Side-chain changes in a minibinder against sulfatase modifying factor 1

A tryptophan stands on a helix of the target, offering its broad ring to two helices of a 68-residue minibinder. The target is sulfatase modifying factor 1 from a ray-finned fish. All structures and binding outcomes here are computed predictions, and none was measured in an experiment.

Target sequence: GGLENGAAGGFVEGVAAAPWWSPVKGADWRHPEGPDSTIEHRMNHPVLHVSWSDAQAYCHWAKRRLPTEAEWELACRGGLQDRLYPWGNKLMPRGQHYANLWQGDFPNHNTAEDGYANTSPVMSFPVNGFGLYDMVGNAWEWTADWWNVHHTTEDKYNPKGPETGTDRVKKGGSYMCHKSYCYRYRCAARSQNTPDSSASNLGFRCAADADS

Starting binder: MSKEEEVKELREEAKEAAKKYGFSEEQVKRLDEFIDILKERGIISPGFNHNILYLPIYHLVQENKAKQ

That tryptophan is target W61, and the target's loops supply others, W20, W21 and W29. Each step changes the parent, meaning the best binder so far, and is judged against it.

The first change is F34→D, in binder helix 2, where the phenyl ring lies against target A57, Y58 and W61. The variant is expected to be a much weaker binder. It has no reliable pose, probably because a charged carboxylate is costly to bury on a nonpolar patch.

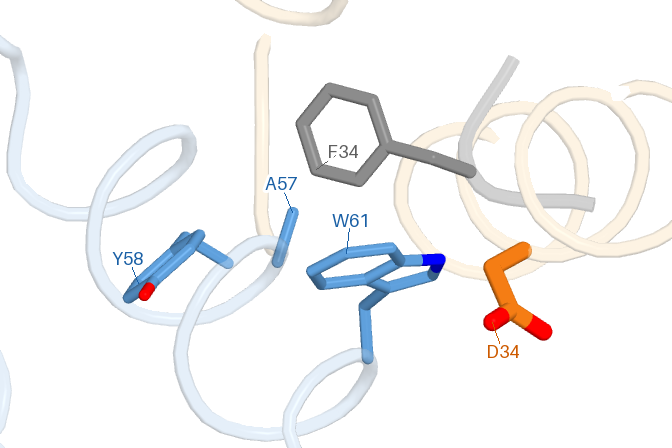
F34→D overlaid on the parent's pose, with the old side chain gray, the new one orange, and target A57, Y58 and W61 blue. Here and below, any dashes link polar atoms that lie close in one sampled model; the description keeps to bonds found in a majority of the models.

R30→Y replaces a binder arginine that has a backbone hydrogen bond with target W61. A much weaker binder is expected, with no dependable placement. That bond alone does not explain the result, since tyrosine offers the same backbone.

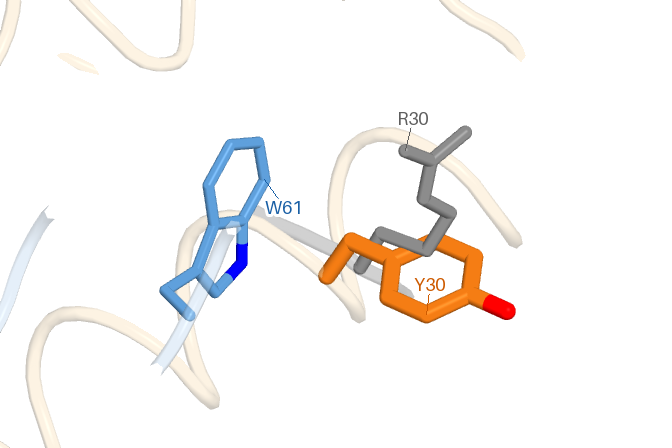
Binder R30→Y beside target W61.

Y58→F removes the hydroxyl from a binder tyrosine in helix 3 that touches target P19, W21, I39 and M43. The prediction is a much weaker binder whose pose is uncertain. The hydroxyl seems to matter, although these packing contacts do not show why.

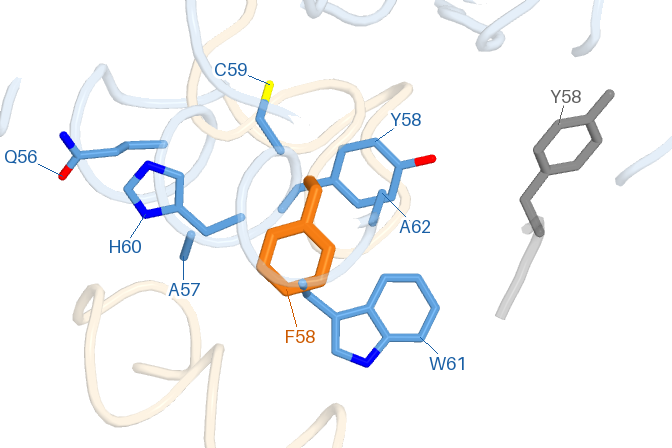
Binder Y58→F overlaid on the parent's pose, with target Q56 through A62.

F34→N puts a neutral amide where the ring meets target A57, Y58 and W61. This is expected to bind much more weakly, and no clear pose emerges. Charge therefore seems an incomplete explanation for aspartate's result, as both changes remove a broad nonpolar surface.

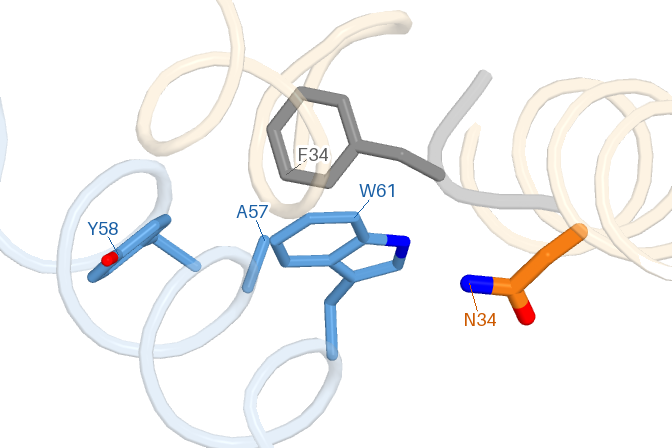
F34→N overlaid on the parent's pose, with target A57, Y58 and W61.

Binder K65 forms a salt bridge with target E40, and the next change is K65→Y. Expected binding is much weaker, with the placement unresolved. Losing the charge pair is a plausible cause.

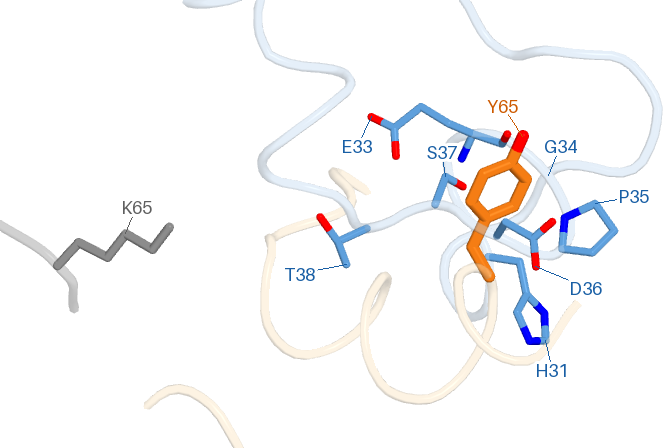
K65→Y overlaid on the parent's pose, with target H31 and E33 through T38.

R41→M changes a helix 2 arginine that hydrogen-bonds to target Q56 and rests against Q56 and A57. The result is expected to be a much stronger binder, and it becomes the parent. Methionine keeps that packing without the hydrogen bond, while a shift in pose brings binder L53 against target W29 and binder H59 against target Y58. A flexible, uncharged chain probably covers this spot without the cost of drawing a charge out of water.

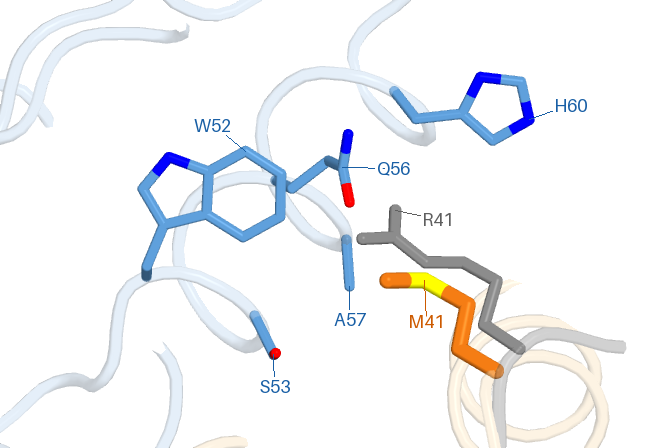
R41→M among target S53, Q56, A57 and H60.

Q62→I alters a helix 3 glutamine that leans on target M43. A much weaker binder is predicted, and it cannot be placed reliably. Isoleucine's branching may fit poorly, but the old contact gives no firm explanation.

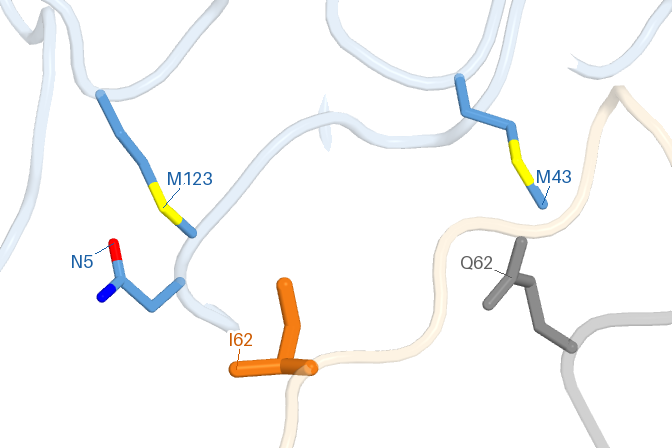
Q62→I overlaid on the parent's pose, with target N5, M43 and M123.

I52→F puts a ring where binder isoleucine touches target D54. The variant is expected to be a much weaker binder and has no settled pose. The space may be too tight for phenylalanine.

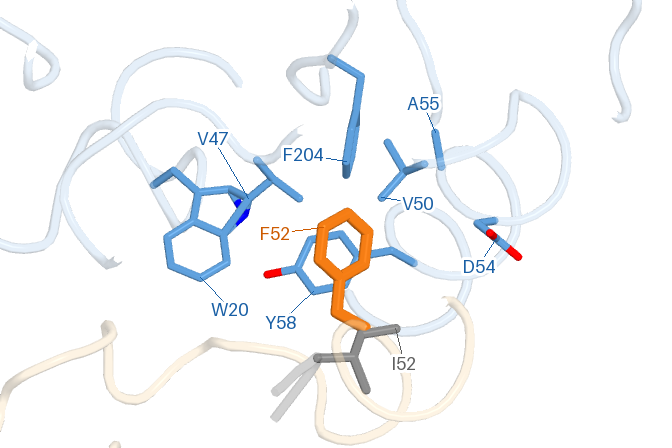
I52→F near target V47, V50, D54 and Y58.

N51→M replaces a helix 3 asparagine that hydrogen-bonds to the backbone of target A27 and D28 and also lies against D28. This is expected to be a stronger binder, so M51 joins M41 in the parent. Methionine settles against target W21 and W29, and its nonpolar, sulfur-bearing chain likely suits those rings. In the shifted pose, binder M41, I52 and Y54 reach target S53, V50 and W20, respectively. Binder E16 and A17 leave target W29, and E16 loses its salt bridge with target R30.

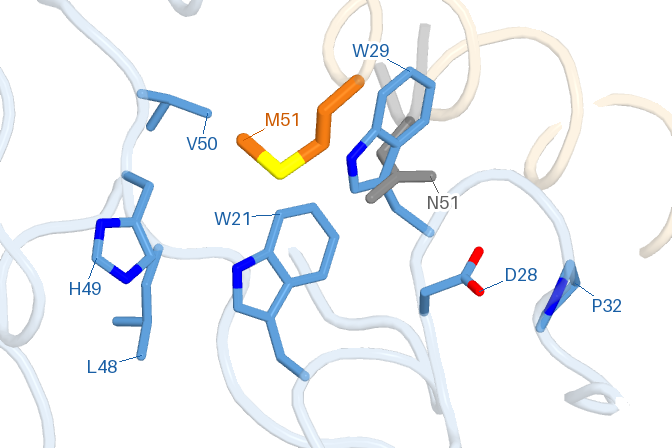
N51→M among target W21, D28 and W29.

Y54→Q exchanges a binder ring lying against target W20, W29 and R30 for an amide. Much weaker binding is expected. Glutamine only grazes target I39, and the binder moves, separating its M51 from target W29 and its Y58 from target A18 and N44. The ring probably helps hold its neighbors in place.

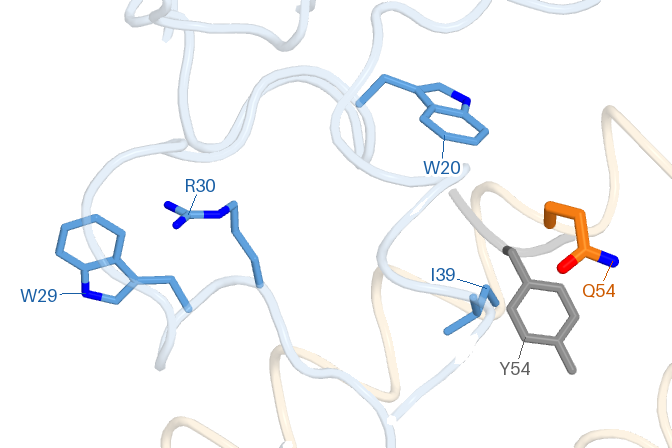
Y54→Q with target W20, W29, R30 and I39.

In the current parent, binder Y58 touches target A18, P19 and W20 and hydrogen-bonds to N44. Changing it, Y58→A, is expected to give a weaker binder. Alanine just brushes target I39, and a shift takes binder I52 off target V50. New contacts from binder E13 to target W29 and binder E16 to target R30 may partly offset the missing ring and hydroxyl. Phenylalanine's larger penalty came in a different parent, so the two are not directly comparable.

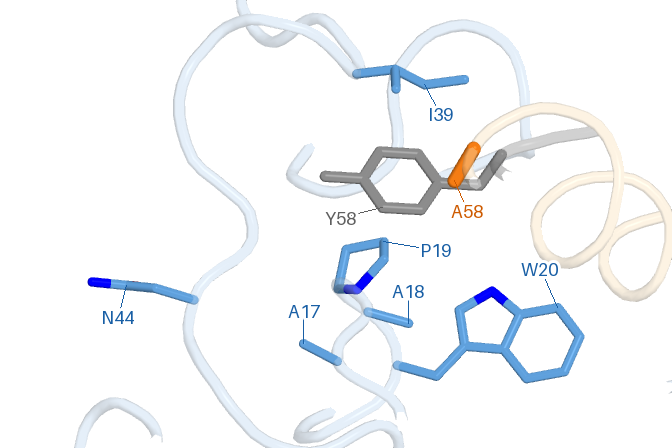
Binder Y58→A with target A18, P19, W20, I39 and N44.

M51→I swaps the methionine on target W21 and W29 for a branched chain of similar size. The expectation is a much weaker binder. The pose moves and isoleucine finds no consistent contact, suggesting that this position needs methionine's reach and flexibility as well as its nonpolar character.

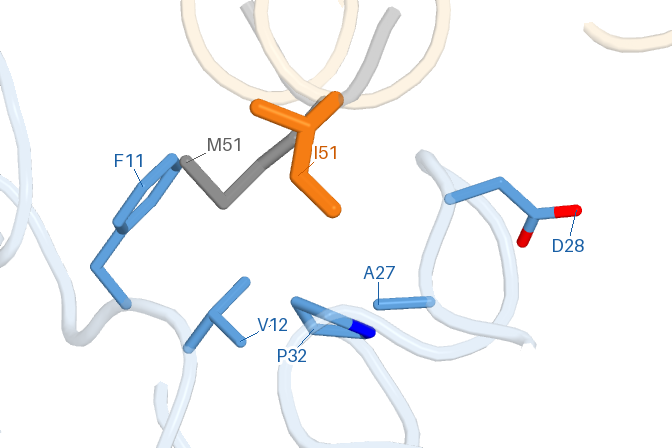
M51→I, with the parent overlaid on the new pose, near target F11, V12, A27, D28 and P32.

F34→L offers target A57, Y58 and W61 an aliphatic chain in place of the ring. It is expected to bind much more weakly and lacks a trustworthy pose. Being nonpolar is apparently insufficient, perhaps because leucine has no flat face for the target's aromatic rings.

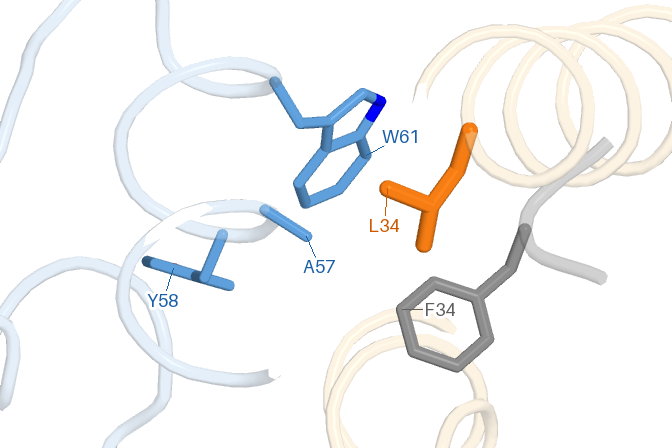
F34→L beside target A57, Y58 and W61.

F34→W presents a larger ring to the same three target residues. A much weaker binder is expected. Tryptophan keeps those contacts and binder E13 gains one with target W29, but binder M51, I52 and Y54 lose target W29, V50 and W20, respectively. Extra bulk may disturb packing elsewhere, so the variants at position 34 together suggest a site sized for phenylalanine.

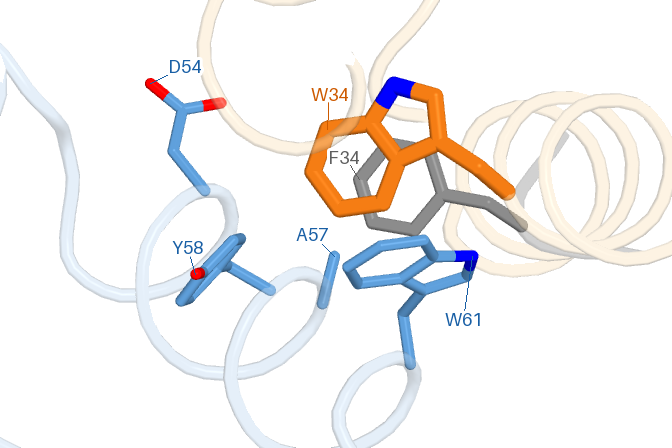
F34→W beside target D54, A57, Y58 and W61.

Y54→E introduces an acid where binder tyrosine meets target W20, W29 and R30. This variant is expected to be a weaker binder. Glutamate touches and hydrogen-bonds to target W20 and forms a salt bridge with target R42. These contacts may explain why it costs less than glutamine, though they seem not to replace the ring.

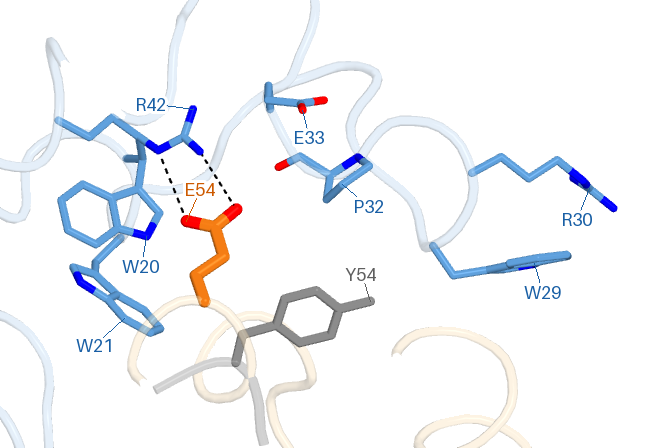
Y54→E with target W20, W29, R30 and R42.

P56→M replaces a helix 3 proline resting on target W61. Predicted binding is much weaker, with no convincing pose. Proline's compact ring, or the local shape it gives the helix, may be needed beside the tryptophan.

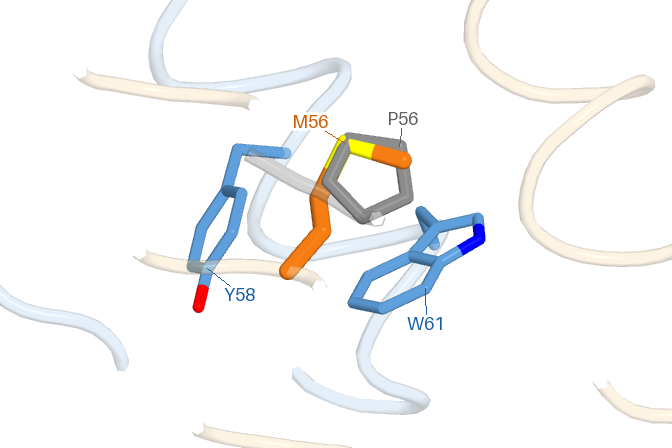
P56→M beside target Y58 and W61.

H59→R changes a binder histidine that hydrogen-bonds to target Y58 and sits against both it and W61. The variant is expected to be a much weaker binder. Arginine still touches W61 but loses target Y58 and lies near target R64, where like charges probably repel. The binder shifts, parting its M51 from target W29 and its Y54 and Y58 from target W20.

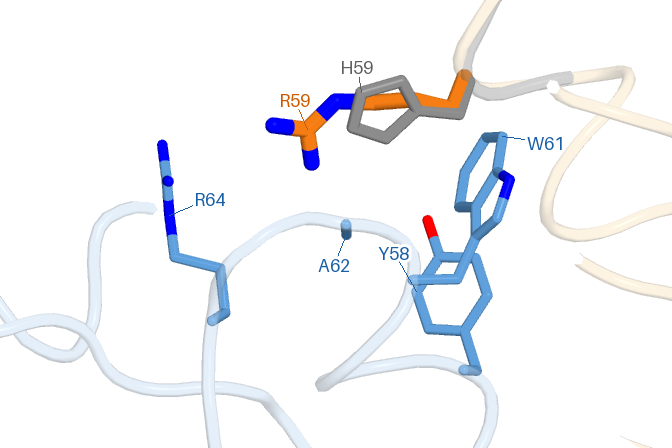
H59→R, with the parent overlaid on the new pose, near target Y58, W61 and R64.

L55→P alters the helix 3 leucine nestled among target V47, Y58 and F204. A much weaker binder is expected, and its position is unresolved. Proline likely both underfills the pocket and distorts the helix.

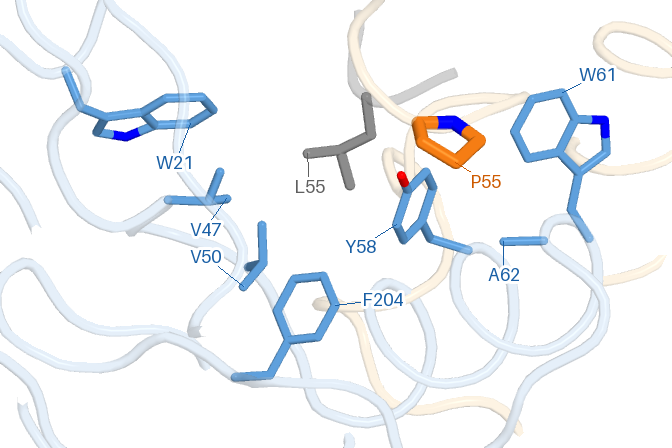
L55→P overlaid on the parent's pose, with target V47, Y58 and F204.

The best design carries R41→M + N51→M and is expected to be a much stronger binder than the start, with a confidently modelled interface.

Final binder: MSKEEEVKELREEAKEAAKKYGFSEEQVKRLDEFIDILKEMGIISPGFNHMILYLPIYHLVQENKAKQ

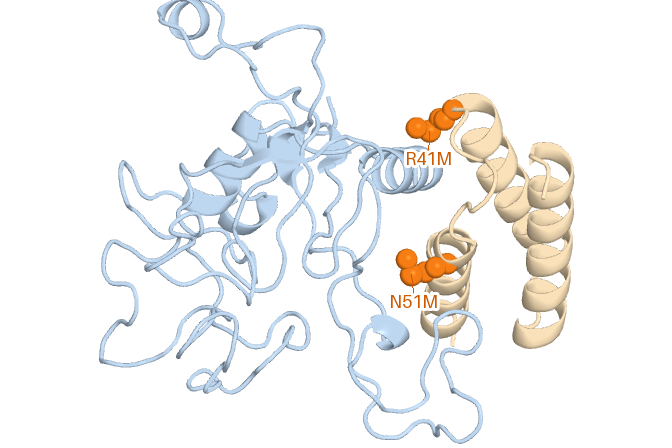
The final complex, with the target pale blue, the binder pale orange, and binder M41 and M51 as orange spheres.

The predictions favor closely fitted, mostly nonpolar side chains on two parts of this target. Around the helix bearing target W61, they favor binder F34 and P56 against the tryptophan, L55 in the adjoining pocket, H59 hydrogen-bonded to target Y58, and an uncharged M41 over target S53, Q56 and A57. On the tryptophan-rich loops, they favor a flexible methionine at binder position 51 and tyrosines at 54 and 58.

They also favor keeping binder R30, I52, Q62 and K65, though each was compared with only one alternative. They disfavor polar replacements for the binder's interface rings, a smaller or larger side chain at 34, isoleucine's branching at 51, proline at 55, and a positive charge near target R64.